The target is the phage major capsid protein from Verrucomicrobiota, possibly a single domain of it.

Target sequence: MNPNTLKQIEKDIAALAKTLFKQFAKQAEADGKAFLETTKAQTEEWLQELAAGEISEKNFESLVRGERDLAEMTALKQAGLAQVSIDTFTRGVIDIIVNAALAAI

Starting nanobody (VHH), numbered sequentially along the chain: QVQLQESGGGLVQAGGSLRLSCAGSGRDFSKFIMAWFRQAPGKEREFVSSIARKGNYTVYRDSVKGRFTIARDNAANAVYLQMNSLKPEDTAVYYCAAIDRRTGRRYWGQGTQVTVSS

The two are predicted to dock like this:
């Protein structure tokens, strides 16, 4: 993904973190950006496959959402946040990534 | 639904250039990913390049990066492939394709022959 798309994703992650976690927003932002960093190379490969017509938009979304299992969210876990809150944030980060990637093409 | 016609193929010496065009009718191109594929005799059709609906995202096969440029003109319902520094291994029939991003459905042109002599 190009640098402008990645910067927009990071901005949206920061905004989501502030919305969901107030005093833990910095921990959430760090965890969300770490998740982006872990997943961005594979997401770009699938975006290229979508752009080449090898997979559908639905397939792309399903593949990217399957990366949820790679989310460590270490800072939020260490801060003692409930797993349901961490899962809500993780889904929100994935939505941000999917929407930004699809919008870029 | 979508009808595609390629043009601009021909015979060229290695190191030369060609510009392929693909003209569409029947439906608005702006809704499709546009792509070029090629097929050499006895080989499977292979991806060459694609360009997103808005023209802001391109994909190239590694062997053509830096030599080929895809572009689109949605107002003209056209897509182009500028091919520079041509090599004999670029010899193939080149096909234009329109790809529905949501479904993956592909619409094909009839192809244009490109022959690169050494």
């Amino acid at each position: 993904m190009n640098p402008n798309t990645l910067k927009q994703i990071e901005k949206d992650i920061a905004a989501l973190a502030k919305t969901l976690f107030k005093q833990f927003a910095k921990q959430a932002e760090a965890d969300g950006k770490a998740f982006l960093e872990t997943t961005k190379a594979q997401t770009e490969e699938w975006l290229q496959e979508l752009a080449a017509g090898e997979i559908s938009e639905k397939n792309f979304e399903s593949l990217v959402r399957g990366e949820r299992d790679l989310a460590e969210m270490t800072a939020l876990k260490q801060a003692g946040l409930a797993q349901v809150s961490i899962d809500t944030f993780t889904r929100g980060v994935i939505d941000i990534i999917v929407n930004a990637a699809l919008a870029a093409i | 639904q979508v009808q595609l016609q390629e043009s601009g193929g021909g015979l060229v010496q290695a190191g030369g250039s060609l510009r392929l065009s693909c003209a569409g009718s029947g439906r608005d191109f702006s809704k499709f990913i546009m792509a070029w594929f090629r097929q050499a005799p006895g080989k499977e059709r292979e991806f060459v390049s694609s360009i997103a609906r808005k023209g802001n995202y391109t994909v190239y096969r590694d062997s053509v990066k830096g030599r080929f440029t895809i572009a689109r003109d949605n107002a003209a319902n056209a897509v182009y492939l500028q091919m520079n520094s041509l090599k004999p291994e670029d010899t193939a029939v080149y096909y234009c394709a329109a790809i529905d991003r949501r479904t993956g459905r592909r619409y094909w042109g009839q192809g244009t022959q490109v022959t690169v002599s050494s």

All structures and binding effects are computed predictions, not experimental measurements.

In the first candidate, M34->I + R106->K renders the binder stickier toward the target in the prediction. Binder position 34, in CDR1, has no stable contact with the target before or after. In CDR3, K106 keeps the hydrogen bond that the arginine made to the backbone of target G53 and also rests against that residue, whose lack of a side chain leaves it open to close approach. Binder N56 loses its hydrogen bond to the backbone of target A104. The added packing may help, but the effects of the two mutations cannot be separated. Both are carried forward in the running best.

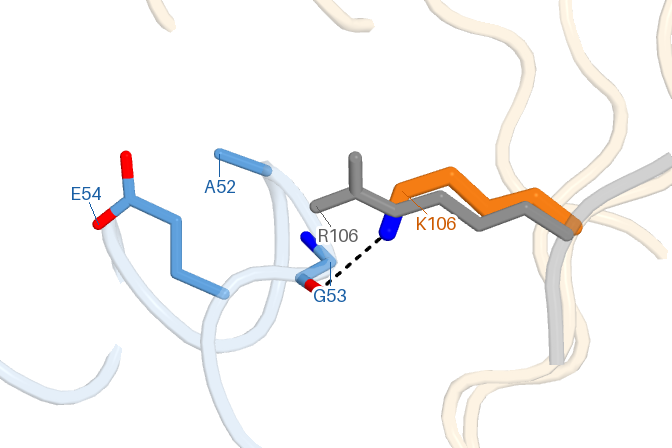
R106->K beside target A52, G53 and E54, with the old side chain in gray, the new one in orange and the target's residues in blue. Only one of the repeated predictions is pictured each time, with dashes for its possible hydrogen bonds; the text follows the consensus of the predictions, so the two can differ.

With I99->N + T103->H included, the binder is predicted to fall far short of the running best. In CDR3, I99 lies against target A52 and G53, while T103 only grazes target S56. The candidate has no reliable modelled placement, so its new contacts are unknown. A polar amide is plausibly a poor substitute for isoleucine on this small nonpolar patch, although the histidine may also contribute. Neither mutation is kept.

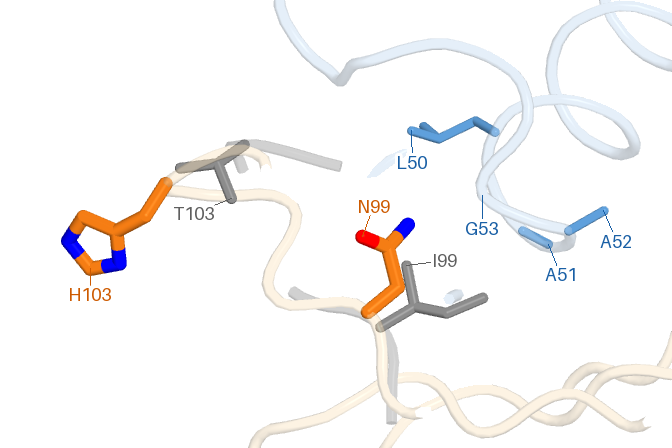
I99->N + T103->H, shown with target L50, A51, A52 and G53.

I33->P + R102->Q is flagged for a predicted loss of affinity. Binder I33, in CDR1, sits against target A51, and R102, in CDR3, has only marginal contact with target S56 and E57. No dependable binding arrangement emerges for the candidate. Proline could shorten the reach toward A51 and constrain the loop, and glutamine removes a positive charge near E57, so either could be responsible. The pair is dropped.

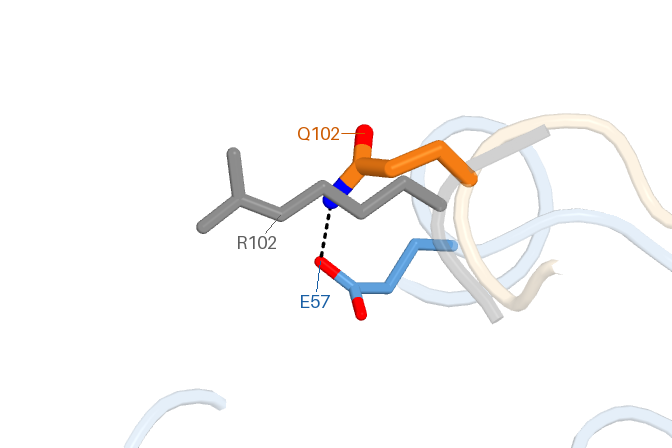
R102->Q, shown with target E57.

In the model, I33->V + N56->Y makes the binder less sticky toward the target. Valine is a carbon shorter than isoleucine, and the firm contact of binder position 33 with target A51 becomes a faint one. In CDR2, Y56 only brushes target A104, as the asparagine did, so the aromatic ring finds no substantial new surface. The running best is unchanged.

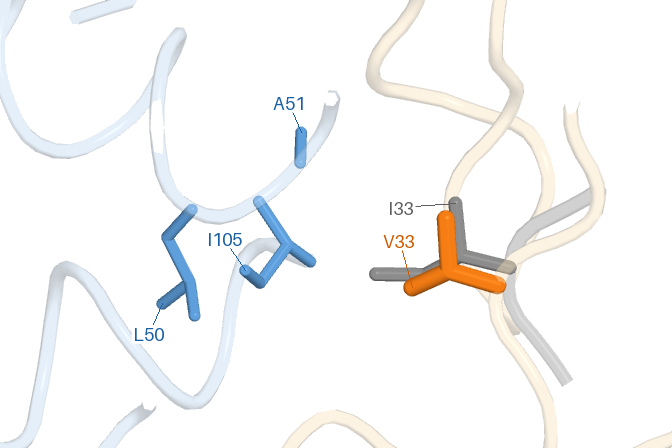
I33->V, shown with target L50, A51 and I105.

Carrying I33->V alone, the binder is again expected to underperform the running best. V33 scarcely reaches target A51. Binder N56 regains its hydrogen bond to the backbone of target A104, but binder R53 loses one to the backbone of target I105, and binder K106 no longer rests on target G53. The valine is therefore sufficient for a predicted loss without N56->Y. Because alanine protrudes so little, the binder probably needs the full length of isoleucine to meet it, and I33 stays.

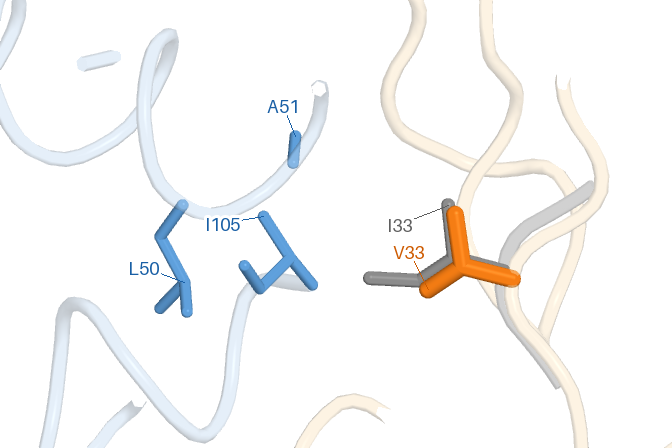
I33->V as a single mutation, with target L50, A51 and I105.

I99->K is flagged for a large predicted drop in affinity. The isoleucine covers target A52 and G53, whereas the lysine candidate cannot be placed on the target with confidence. A methyl group and a stretch of backbone offer little to compensate a buried charge. Together with the earlier asparagine candidate, this suggests that binder position 99 needs a nonpolar side chain, and the isoleucine is retained.

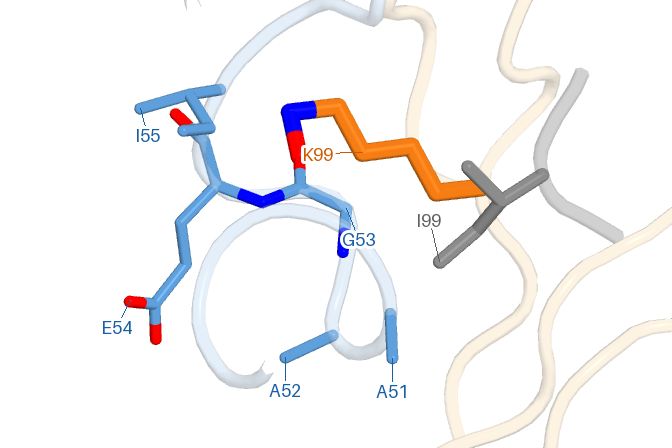
I99->K, shown with target A51, A52, G53, E54 and I55.

By prediction, R102->Y leaves the binder about as sticky toward the target as before. The tyrosine lies against target E57, which the arginine only skims, but neighboring binder R101 loses its contact with target L50. The gain and the loss may offset each other, and a positive charge at position 102 appears dispensable in this background. The mutation is not carried forward.

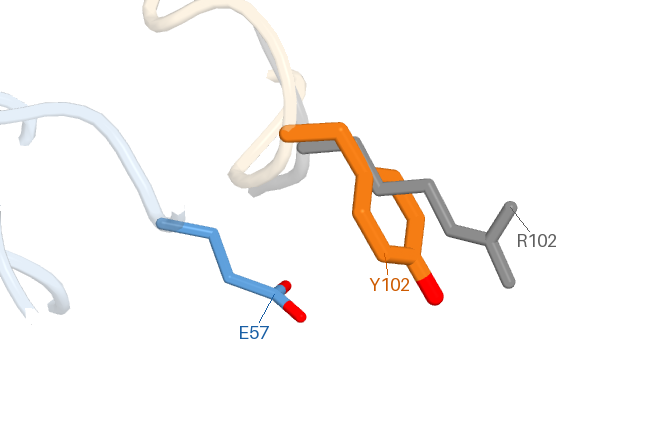
R102->Y, shown with target E57.

With R101->K in place, the binder is expected to track the running best closely. In CDR3, R101 contacts target L50 and I105, forms a salt bridge and a backbone-to-backbone hydrogen bond with target E57, and donates hydrogen bonds to the backbone of target L102 and I105. Lysine preserves both interactions with E57 and the contact with I105, but gives up L50 and the bonds to L102 and I105. Binder R53 gains packing against target I105. Either that compensates or the lost interactions contribute little, and the running best keeps its arginine.

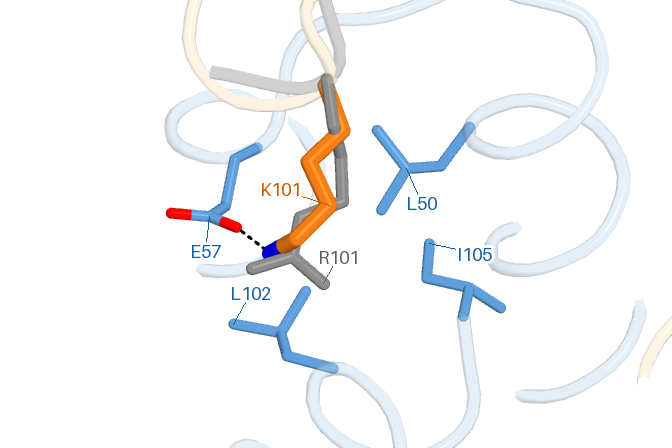
R101->K, shown with target L50, E57, L102 and I105.

R101->Y is flagged for a predicted gain in affinity. The tyrosine gives up the salt bridge to target E57 and the hydrogen bonds to the backbone of target L102 and I105, while the backbone-to-backbone bond with E57 persists. Its ring now lies against target L50, E57, L102 and I105. Binder I33 also reaches target I105, and binder R53 forms a backbone-to-backbone hydrogen bond with it. Since lysine keeps the charge without benefit and tyrosine improves without it, this largely hydrophobic site seems to reward broad packing more than ion pairing. Y101 joins the running best.

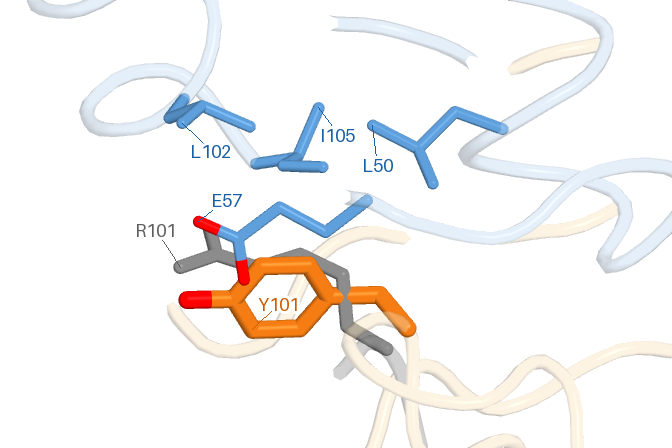
R101->Y, shown with target L50, E57, L102 and I105.

In the calculation, S50->E renders the binder far less sticky toward the target. The small hydroxyl of S50, in CDR2, hydrogen-bonds to the backbone of target A51, and no credible complex is obtained with glutamate. A longer, negatively charged side chain cannot donate a hydrogen bond to a backbone carbonyl and probably crowds this close contact. The serine stays.

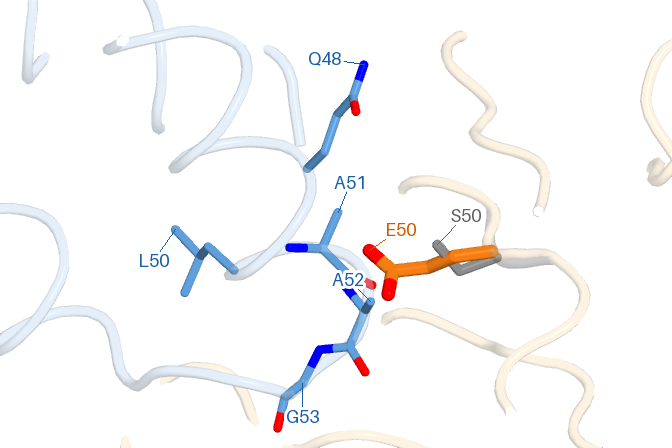
S50->E laid onto the earlier design's pose, with target Q48, L50, A51, A52 and G53.

Once R102->N is included, the binder is predicted to perform much worse than the running best. Binder R102 makes only light contact with target S56 and E57, yet the asparagine candidate has no well-defined position on the target. The contacts do not explain so large an effect. Charge alone is an unlikely cause, since tyrosine was tolerated here, although that was before Y101 was introduced. R102 is retained.

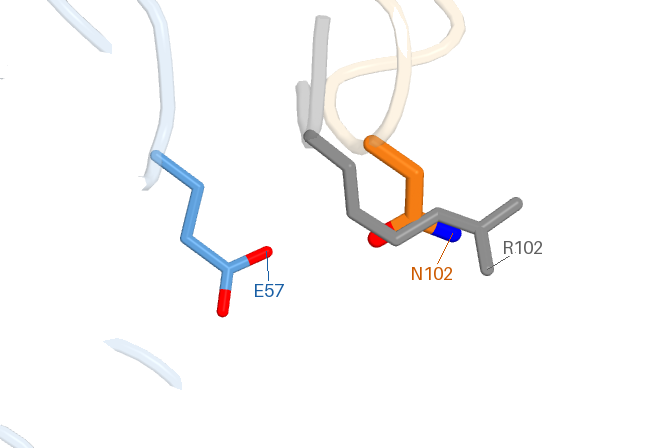
R102->N, shown with target E57.

R53->I is flagged for a steep loss of predicted affinity. Binder R53, in CDR2, hydrogen-bonds through both its side chain and its main chain to the backbone of I105, the last residue of the target sequence. The isoleucine candidate yields no trustworthy binding geometry. Isoleucine has no side-chain donor and branches close to the backbone, so it may remove one interaction and disturb the other. The mutation is discarded.

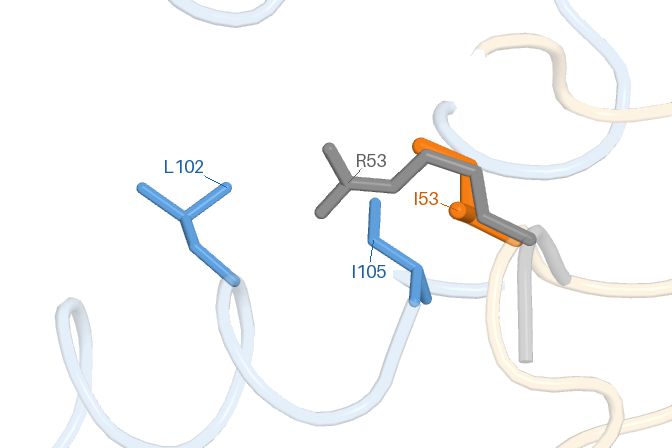
R53->I laid onto the earlier design's pose, with target L102 and I105.

A52->G makes the modelled binder stickier toward the target. The methyl group of binder A52, in CDR2, presses against target I105, whereas glycine makes only slight contact, and no new interaction appears elsewhere. The contacts therefore do not account for the improvement. Glycine may relieve crowding or let the loop settle more easily around the end of the target chain. The running best now includes G52.

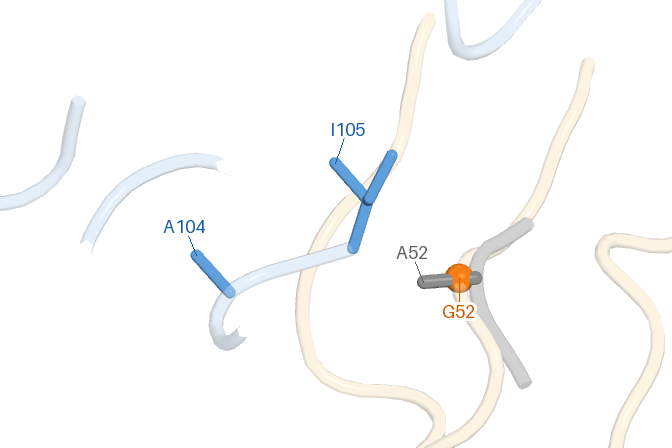
A52->G, shown with target A104 and I105.

With G104->A included, the binder is predicted to outbind the running best. In CDR3, binder G104 hardly meets target G53, and the added methyl group turns this into a packing contact. Binder R102 also gains a backbone-to-backbone hydrogen bond with target E57. Alanine plausibly fills a small gap and steadies CDR3 against this part of the target. The mutation is carried forward.

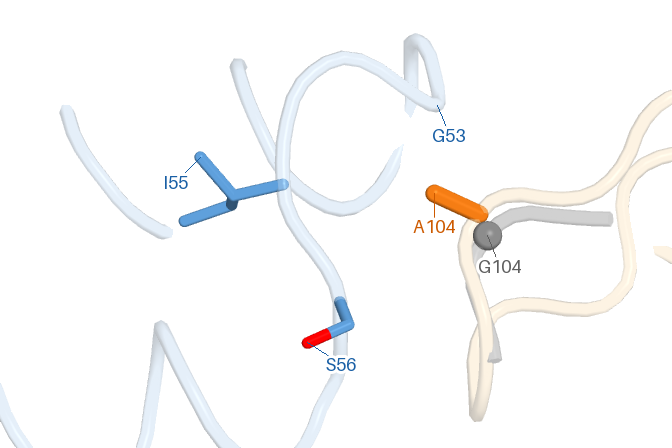
G104->A, shown with target G53, I55 and S56.

K54->D + Y57->I is flagged for a large loss of computed affinity. Both positions are in CDR2. Binder K54 is only at the fringe of target A103, but Y57 hydrogen-bonds to target E44 and lies across target L47, A51 and I105. The candidate's placement is too uncertain to assign contacts. Removal of the tyrosine is the more obvious suspect, though the charge reversal at position 54 is not tested separately. Neither mutation is kept.

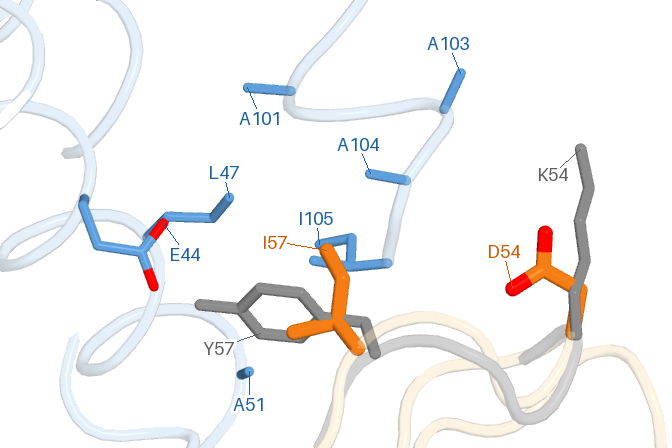
K54->D + Y57->I laid onto the earlier design's pose, with target E44, L47, A51, A101, A103, A104 and I105.

On its own, Y57->L renders the binder much less sticky toward the target in the prediction. Leucine still contacts target L47 and I105 and adds target A104, but it loses target A51 and cannot hydrogen-bond to target E44. Binder R53 also loses its bond to the backbone of target L102, and binder Y101 loses contact with target L50 and L102. Hydrophobicity alone thus seems insufficient at position 57, consistent with the isoleucine candidate. The ring and hydroxyl probably help hold the wider interface in register, and Y57 stays.

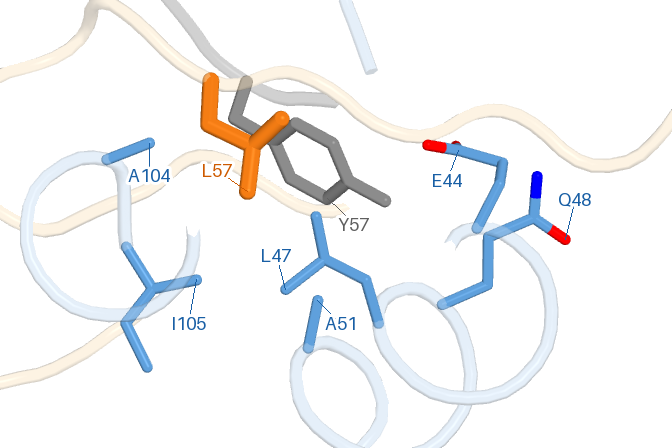
Y57->L, shown with target E44, L47, Q48, A51, A104 and I105.

The best design overall carries M34->I + A52->G + R101->Y + G104->A + R106->K. It is predicted to bind far better than the starting nanobody, and its interface is modelled with confidence.

Final sequence: QVQLQESGGGLVQAGGSLRLSCAGSGRDFSKFIIAWFRQAPGKEREFVSSIGRKGNYTVYRDSVKGRFTIARDNAANAVYLQMNSLKPEDTAVYYCAAIDYRTARKYWGQGTQVTVSS

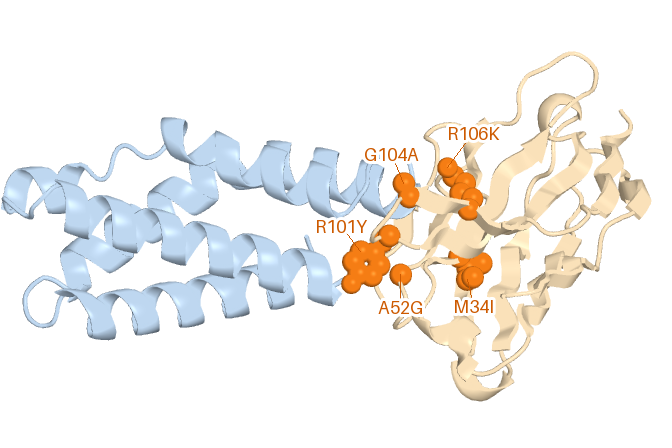
The whole final complex, with the target in pale blue, the binder in pale orange and the side chains that differ from the start as orange spheres.

The predictions favor a binder that combines close nonpolar packing with hydrogen bonds to the target's exposed backbone. Along the target helix from E44 to A52, they favor tyrosine at binder position 57 to span L47 and A51 and reach E44, a full-length isoleucine at 33 against A51, and a small hydrogen-bond donor at 50. Binder F47 and V59 also contact target A52 and Q48, respectively, but are untested. Around target G53, the preferred binder residues are a nonpolar isoleucine at 99 and an alanine at 104, with lysine at 106 supplying packing and a hydrogen bond, although its benefit is seen only together with M34->I.

At the hydrophobic site formed by target L50, L102 and I105, an aromatic ring at binder position 101 is favored over a positive charge, with the CDR3 backbone bonding to target E57. Near the target's chain end, the predictions favor arginine at binder position 53 as a hydrogen-bond donor and glycine at 52. The binder changes they disfavor are a shorter side chain at 33, glutamate at 50, isoleucine at 53, an aliphatic residue at 57, a charged or probably any polar residue at 99, and asparagine at 102.